Substitutions in a nanobody directed against 6-carboxy-5,6,7,8-tetrahydropterin synthase

The target was 6-carboxy-5,6,7,8-tetrahydropterin synthase from unclassified Elusimicrobiota: MYEVIIEKSFSSAHFLRKYKGKDEPLHGHNWKVQVEFRGNALVQPEEYLVDFVEANEELAKIIAKIDYKNINEVPPFDKRNTSAENIARWICEEFGNTKIQPKPSRVTVWETDTGAARFIPDNA

The starting nanobody, numbered sequentially along its chain, was: DVQLQESGGGSVQAGGSLTLSCTASGLTISKFTMGWYRQAPGKERELIATIIPNGRAFYKDSVQGRFIITRDNTGDNTKSTVTLQMNRLKPEDTAVYYCNTFDSDIGLETWGQGTRVTVSS

In silico complex, binder last:
Amino acid sequence: MYEVIIEKSFSSAHFLRKYKGKDEPLHGHNWKVQVEFRGNALVQPEEYLVDFVEANEELAKIIAKIDYKNINEVPPFDKRNTSAENIARWICEEFGNTKIQPKPSRVTVWETDTGAARFIPDNA
Amino acid sequence: DVQLQESGGGSVQAGGSLTLSCTASGLTISKFTMGWYRQAPGKERELIATIIPNGRAFYKDSVQGRFIITRDNTGDNTKSTVTLQMNRLKPEDTAVYYCNTFDSDIGLETWGQGTRVTVSS
């Protein structure tokens, strides 16, 4: 079993809606994202699980939708709360729309240096 | 525990510029998001500019390109000065401007007393 990890950081503002009954004020973090892939088969003839260049290009496109933005204004987050858990799930879903194979086995989002949330798709 | 001191309000004619300043002091103040809100007569207070700890700034669309928020941290992470440079001012920018800090670890906001900005046509 091979695992491959790619990582990207971004800086964006957000707020949690209905946090203890009240919307948080808008605030920001330096977020970090790790996307992990798992598999037993390597692509021939290069013998990689996933191409780092292609995977990083797709991750960069996904992150560009929310980087330097108020995430709460970017669909689907205009309706979905902007917890690190939901951001991780959204990134995983966005990879589902790419040509990258295999699909992510997990996505981890660090909101701060000391706190992260992880999404693990049921059929990974 | 956070102390805020605002300055720089006043009157200016349309097209002019003003600079607002907010000095915040407190333990680990450098880790807090800071921002400027404004409240026009009869309106709700609205966020117009936010600056996060690493110095990245976010603006409401109505001020994007005209206002610049910057931040300077000193005093071993216990003092931050946030500056709002307001350019090409319009009469609709007339409001009381409030500095704000937010400690996201404990969910605590702190507000300044406000500084009045008047833009005459």

All structures were modeled, and every effect on binding is a prediction drawn from them, not a measurement.

The first mutant carried I52M in CDR2, where the binder's Ile52 lay against Gly28 in a target strand. The substitution was predicted to be tolerated, ranking level with the start, and was not kept. No reliable binding pose emerged, so the methionine's contacts were unknown.

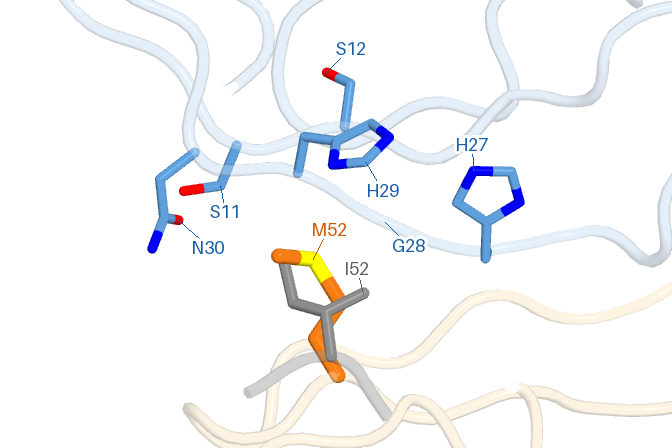
I52M near target Ser11, Gly28 and His29, with the old side chain gray, the new one orange and target residues blue. These views use one predicted model apiece and draw its polar contacts as dashes; only those that persist from model to model count as bonds in the text.

F58H altered a CDR2 phenylalanine that touched target Ser12 and Ala13 in a strand and Tyr68 and Lys69 in a loop. This mutant ranked lower and could not be placed with confidence. The smaller, more polar histidine ring probably covered this patch less well.

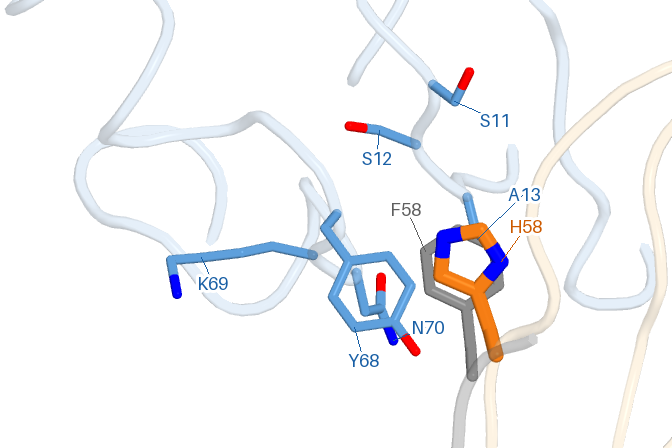
F58H beside target Ser12, Ala13, Tyr68 and Lys69.

N54E/R56N/F102L spanned two binder loops. In CDR2, Asn54 hydrogen-bonded to target Ser11 and Asn30, while Arg56 lay along Ser11, hydrogen-bonded to Tyr68 and formed a salt bridge with Asp67. In CDR3, Phe102 rested on target Pro25 and His27. The combination was predicted to be damaging, and its pose was uncertain. Removing a positive charge and adding a negative one near Asp67 may have hurt, but so may the loss of the ring.

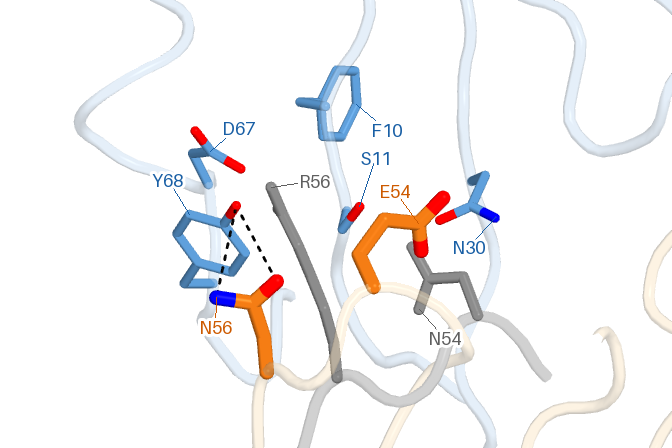
R56N and N54E near target Ser11, Asn30, Asp67 and Tyr68.

In T33D/R56M/G107N, the CDR1 residue replaced was Thr33, which touched target His27 and hydrogen-bonded to the Gly28 backbone. Arg56 was the partner of Asp67, and Gly107 in CDR3 had no lasting contact. The mutant ranked higher and became the best design so far. Asp33 preserved the threonine's contacts, and Met56 still lay on Ser11 and Tyr68, without the polar bonds. Asn107 reached a target loop, touching Tyr19 and hydrogen-bonding to Glu24, and the binder's Thr50 now met Leu26. The wider footprint may explain the gain, although no substitution was isolated.

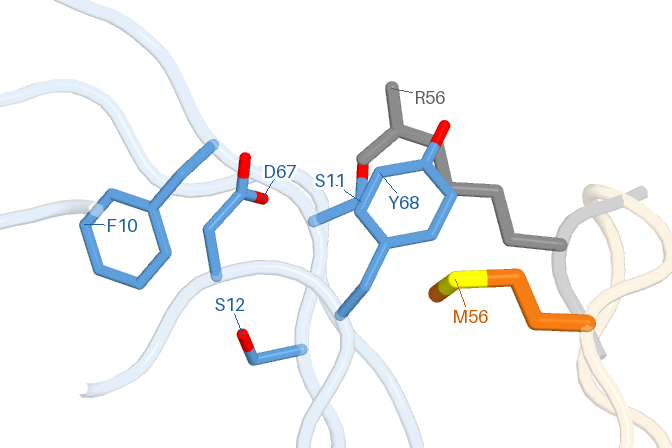
R56M beside target Ser11, Asp67 and Tyr68.

D33E/F58D/S104K was built on this design. Asp33 and the CDR3 residue Ser104 both touched target His27, and Phe58 here contacted Ala13, Tyr68, Lys69 and Asn70. The predicted damage was severe, and no dependable pose was found. Exchanging a packed ring for a short carboxylate was a plausible cause, as was crowding of His27 by longer side chains.

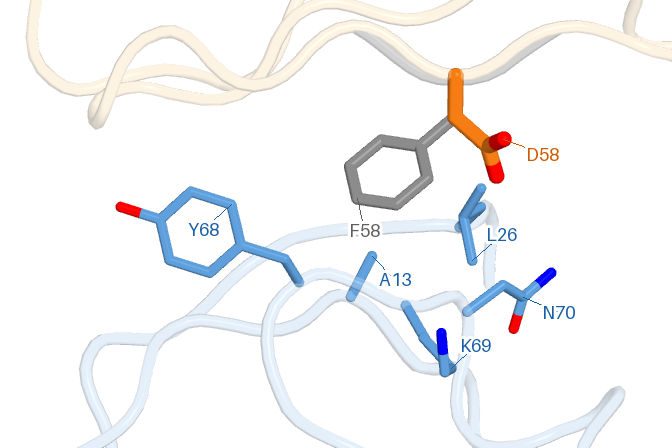
F58D near target Ala13, Tyr68 and Lys69, with the mutant laid onto the earlier design's pose.

S104Y changed only the small serine next to target His27. It ranked below the best design so far. The model left its placement unresolved, but the site may lack room for a large ring.

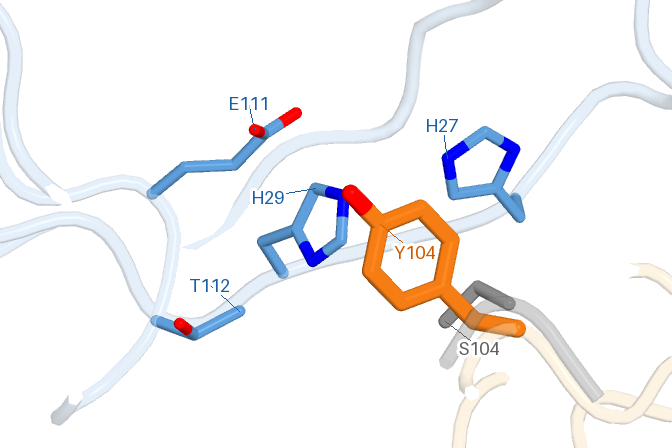
S104Y near target His27, His29 and Thr112.

D33G/I52L/E109L replaced Asp33 and Ile52, both in contact with target Gly28, and Glu109 of CDR3, which touched Pro25 and in this design formed a salt bridge with Lys22. The mutant ranked far lower, with no trustworthy pose. Glycine has no side chain to offer His27 and leucine cannot pair with a lysine, so several losses may have added up.

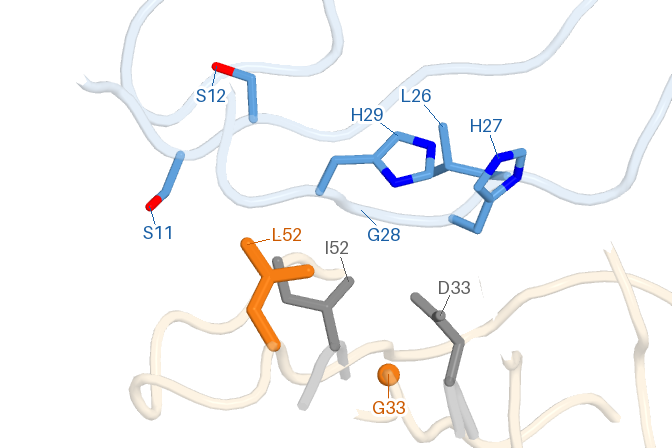
I52L and D33G near target His27, Gly28 and His29.

D33E was next examined alone, at the aspartate that met target His27 and the Gly28 backbone. It was predicted to be damaging, though less so than the triple mutant containing it. The pose was again uncertain. Because the charge was unchanged, length was the likely problem: threonine and aspartate both hold their oxygen atoms closer to the main chain than glutamate does.

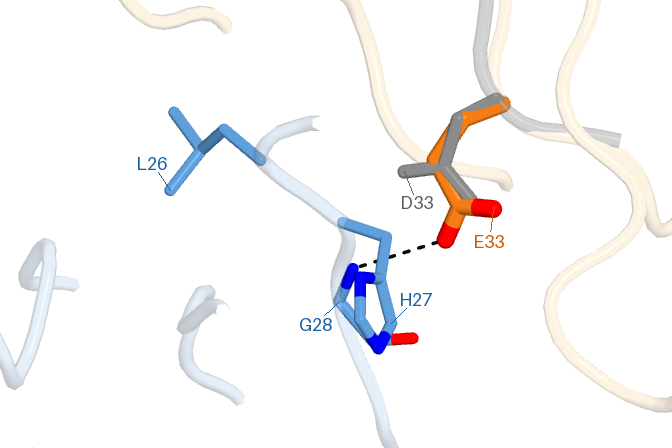
D33E beside target Leu26, His27 and Gly28.

I52M/N100S revisited the isoleucine on target Gly28 and also changed Asn100, a CDR3 residue with no persistent target contact. The pair was predicted to be advantageous, and both substitutions were carried forward. Met52 reached His29 as well as Gly28, while Ser100 made no stable contact either. A flexible, unbranched chain may fit this strand well, but I52M alone had been neutral in the starting design, so Ser100 or the earlier substitutions may have contributed.

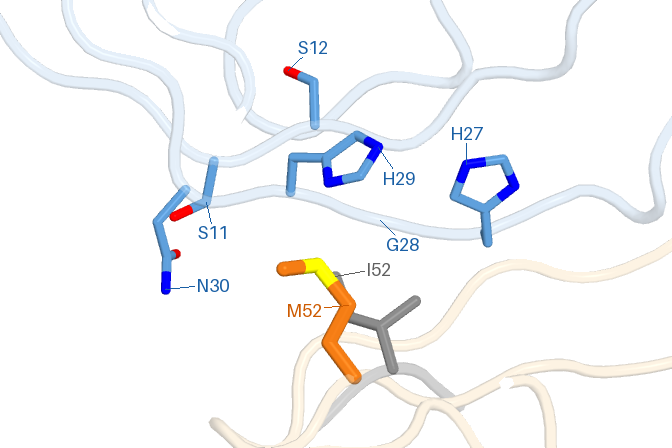
I52M beside target Gly28 and His29.

M56R returned the original residue to a position where methionine lay against target Ser11 and Tyr68. This mutant ranked far higher and became the best design so far. Arg56 kept that packing, regained the salt bridge with Asp67 and hydrogen-bonded to the Ser11 backbone. Its neighbors engaged too: Met52 touched Ser11, Asn54 hydrogen-bonded to it, and the Ala57 backbone hydrogen-bonded to Tyr68. Arginine apparently suited the site by combining a long aliphatic stem with a charged, hydrogen-donating tip. The earlier triple mutant had therefore probably improved despite R56M.

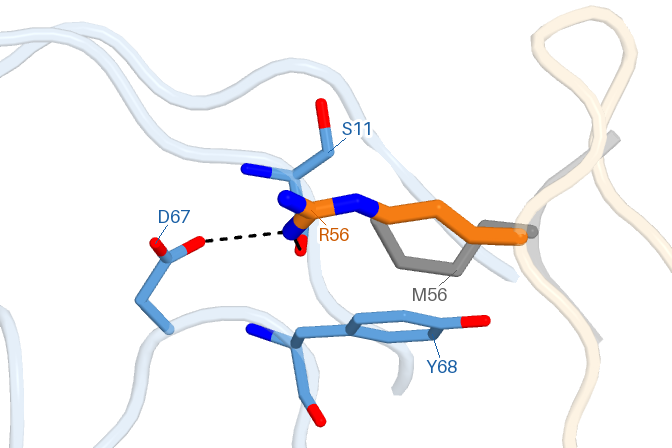
M56R with target Ser11, Asp67 and Tyr68.

M52H put a ring in place of the methionine that now spanned target Ser11, Gly28 and His29. It was predicted to be strongly damaging and yielded no convincing pose. A rigid, polar imidazole probably could not follow the strand surface as an aliphatic chain could.

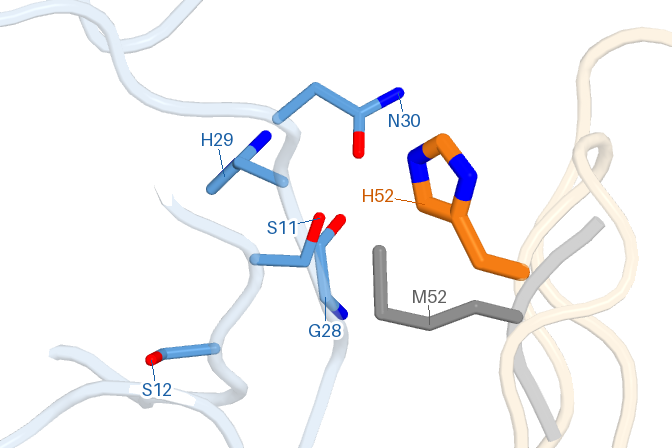
M52H near target Ser11, Gly28 and His29.

F102L/D105E changed the phenylalanine on target Pro25 and His27 and a CDR3 aspartate that only grazed Thr112. The mutant fell far down the ranking. Leu102 kept His27 but lost Pro25, Glu105 found no regular partner, and Asn107 lost its hold on Tyr19 and Glu24. The ring may have helped to seat CDR3 as a whole, although an effect of D105E could not be excluded.

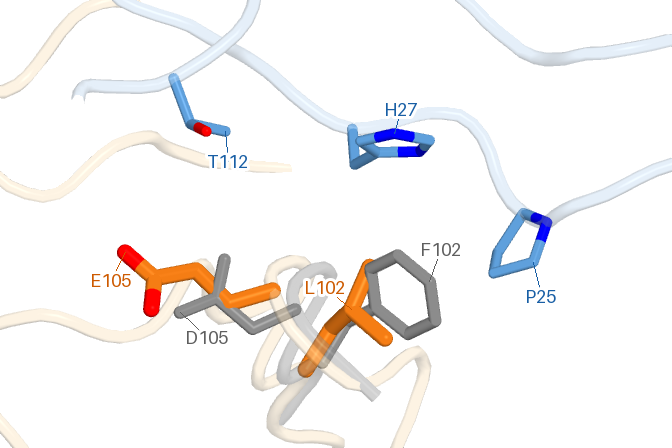
F102L and D105E with target Pro25, His27 and Thr112.

F102Y added a hydroxyl to the same ring over target Pro25 and His27. It was predicted to be tolerated, with essentially no change in rank, and Phe102 was retained. Tyrosine preserved both contacts, although the hydrogen bond from Asn107 to Glu24 disappeared. Aromatic faces pack well against proline and histidine, which probably explains why either residue served.

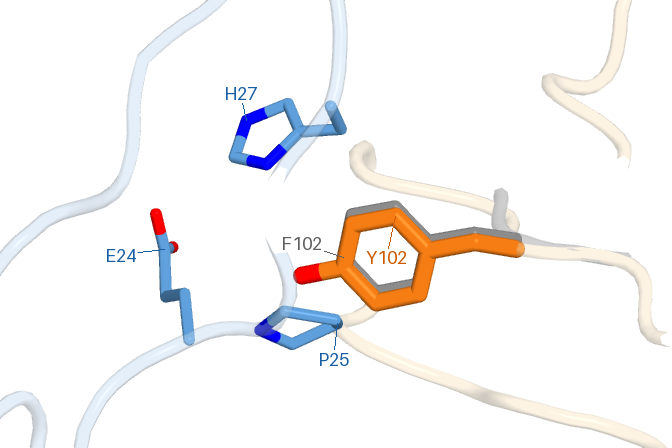
F102Y beside target Glu24, Pro25 and His27.

R56Y/F102V replaced both the arginine paired with target Asp67 and the ring on Pro25 and His27. It ranked much lower, and its position on the target was doubtful. Tyrosine lacks the charge for a salt bridge and valine covers little surface, so either could have been responsible.

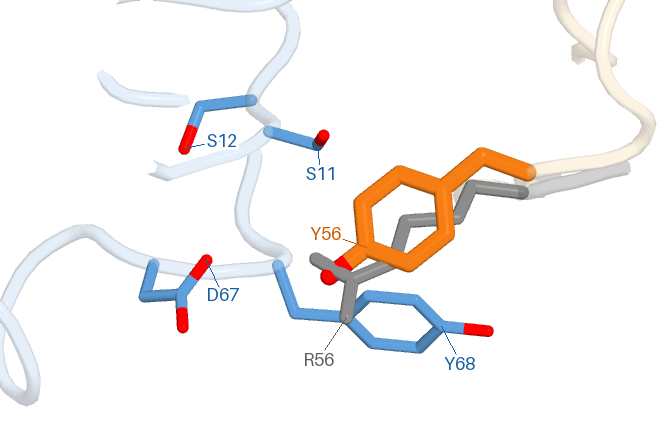
R56Y near target Ser11, Asp67 and Tyr68.

R56K/F102W exchanged the same two residues, with the same target partners, for another base and another aromatic. The pair was predicted to be very damaging and gave no reliable pose. Lysine may not have reproduced arginine's spread of hydrogen bonds, or tryptophan may have been too large; the mutant could not distinguish these possibilities.

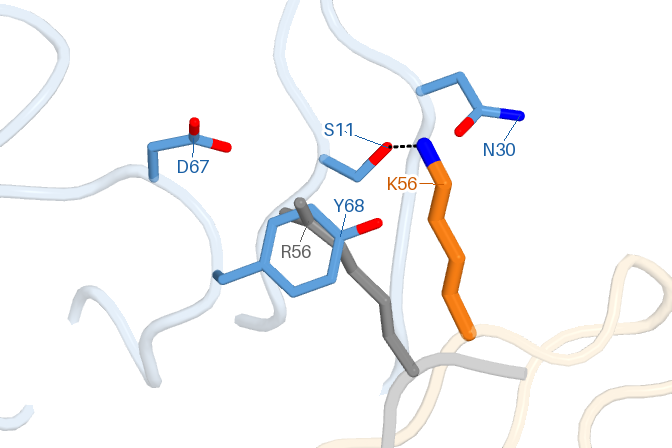
R56K near target Ser11, Asp67 and Tyr68.

E109K reversed the charge of the CDR3 glutamate, whose contact in the best design so far was with target Pro25. The mutant ranked far lower. Lys109 made no sustained contact with the target. Repulsion from the nearby target Lys22, a salt-bridge partner of Glu109 in an earlier design, may have contributed.

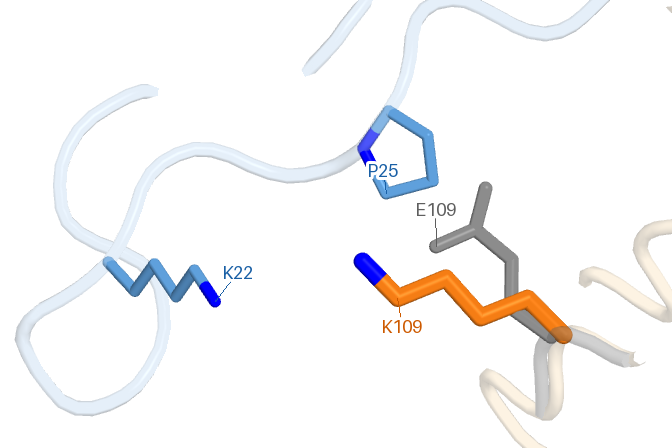
E109K with target Lys22 and Pro25.

E109M placed a neutral chain of similar length at the same contact with target Pro25. Heavy damage was predicted. Yet Met109 still touched Pro25, Asn54 gained a hydrogen bond to target Asn30, and the framework residue Asp61 no longer sat close to the like-charged target Glu73. These contacts did not explain the result. Together with E109K, it suggested that the negative charge itself mattered.

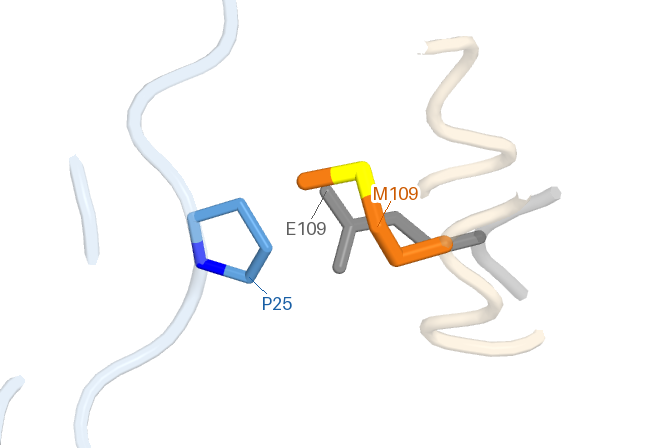
E109M beside target Pro25.

D33S/F58D/F102M replaced the aspartate at target His27 and Gly28, the ring on Ser12, Ala13, Tyr68 and Lys69, and the ring on Pro25 and His27. The mutant ranked far lower and adopted a different pose. Ser33 hydrogen-bonded to target Asn30, Asp58 touched and hydrogen-bonded to Tyr68, and Met102 moved onto Gly28 and His29. Losing both rings may have removed what held the original orientation, though D33S was not tested separately.

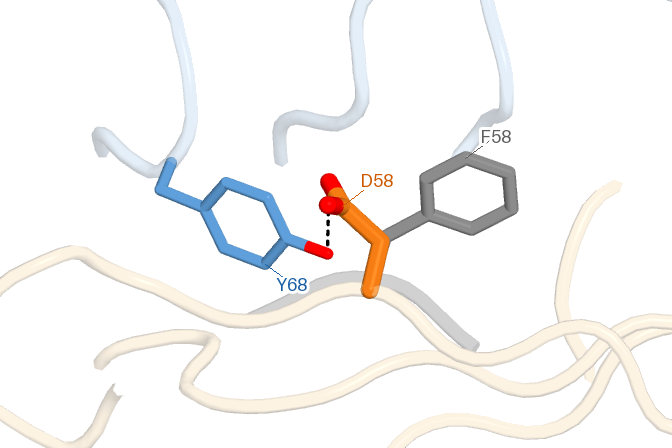
F58D beside target Tyr68, with the earlier binder laid onto the mutant's pose.

The best design overall was the one obtained with M56R. It differed from the start by T33D/I52M/N100S/G107N, ranked far above it and had a confidently predicted interface. Its sequence was: DVQLQESGGGSVQAGGSLTLSCTASGLTISKFDMGWYRQAPGKERELIATIMPNGRAFYKDSVQGRFIITRDNTGDNTKSTVTLQMNRLKPEDTAVYYCSTFDSDINLETWGQGTRVTVSS

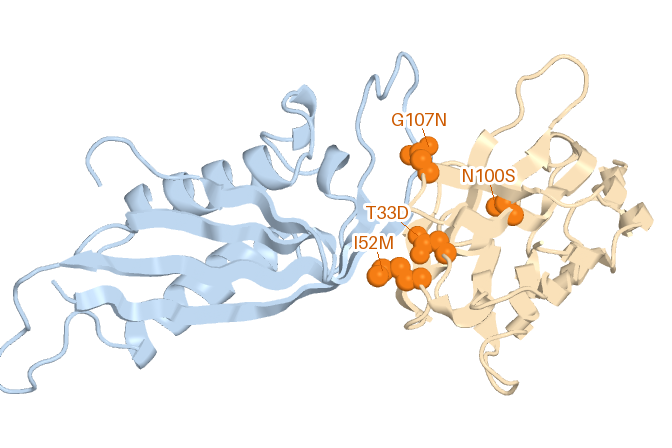
The final complex, with the target pale blue, the binder pale orange and side chains that differ from the start as orange spheres.

For this target, the predictions favored a binder that covered the Ser11 to Ala13 and His27 to His29 strands and gripped the neighboring loops. The clearest preference was for arginine at binder position 56, lying on Ser11 and Tyr68 and pairing with Asp67. Phenylalanine at 58 suited the patch formed by Ala13, Tyr68 and Lys69, and phenylalanine or tyrosine at 102 suited Pro25 and His27. The strand around Gly28 favored a short polar residue such as aspartate at 33 and an aliphatic one, methionine or isoleucine, at 52. Glutamate was preferred at 109 and the small serine at 104. Asn107 extended the interface to Tyr19 and Glu24, although its contribution, like that of Ser100, was never isolated. The predictions argued against histidine at 52 or 58, a longer acid at 33, a bulky ring at 104, and loss of the charge at 56 or 109.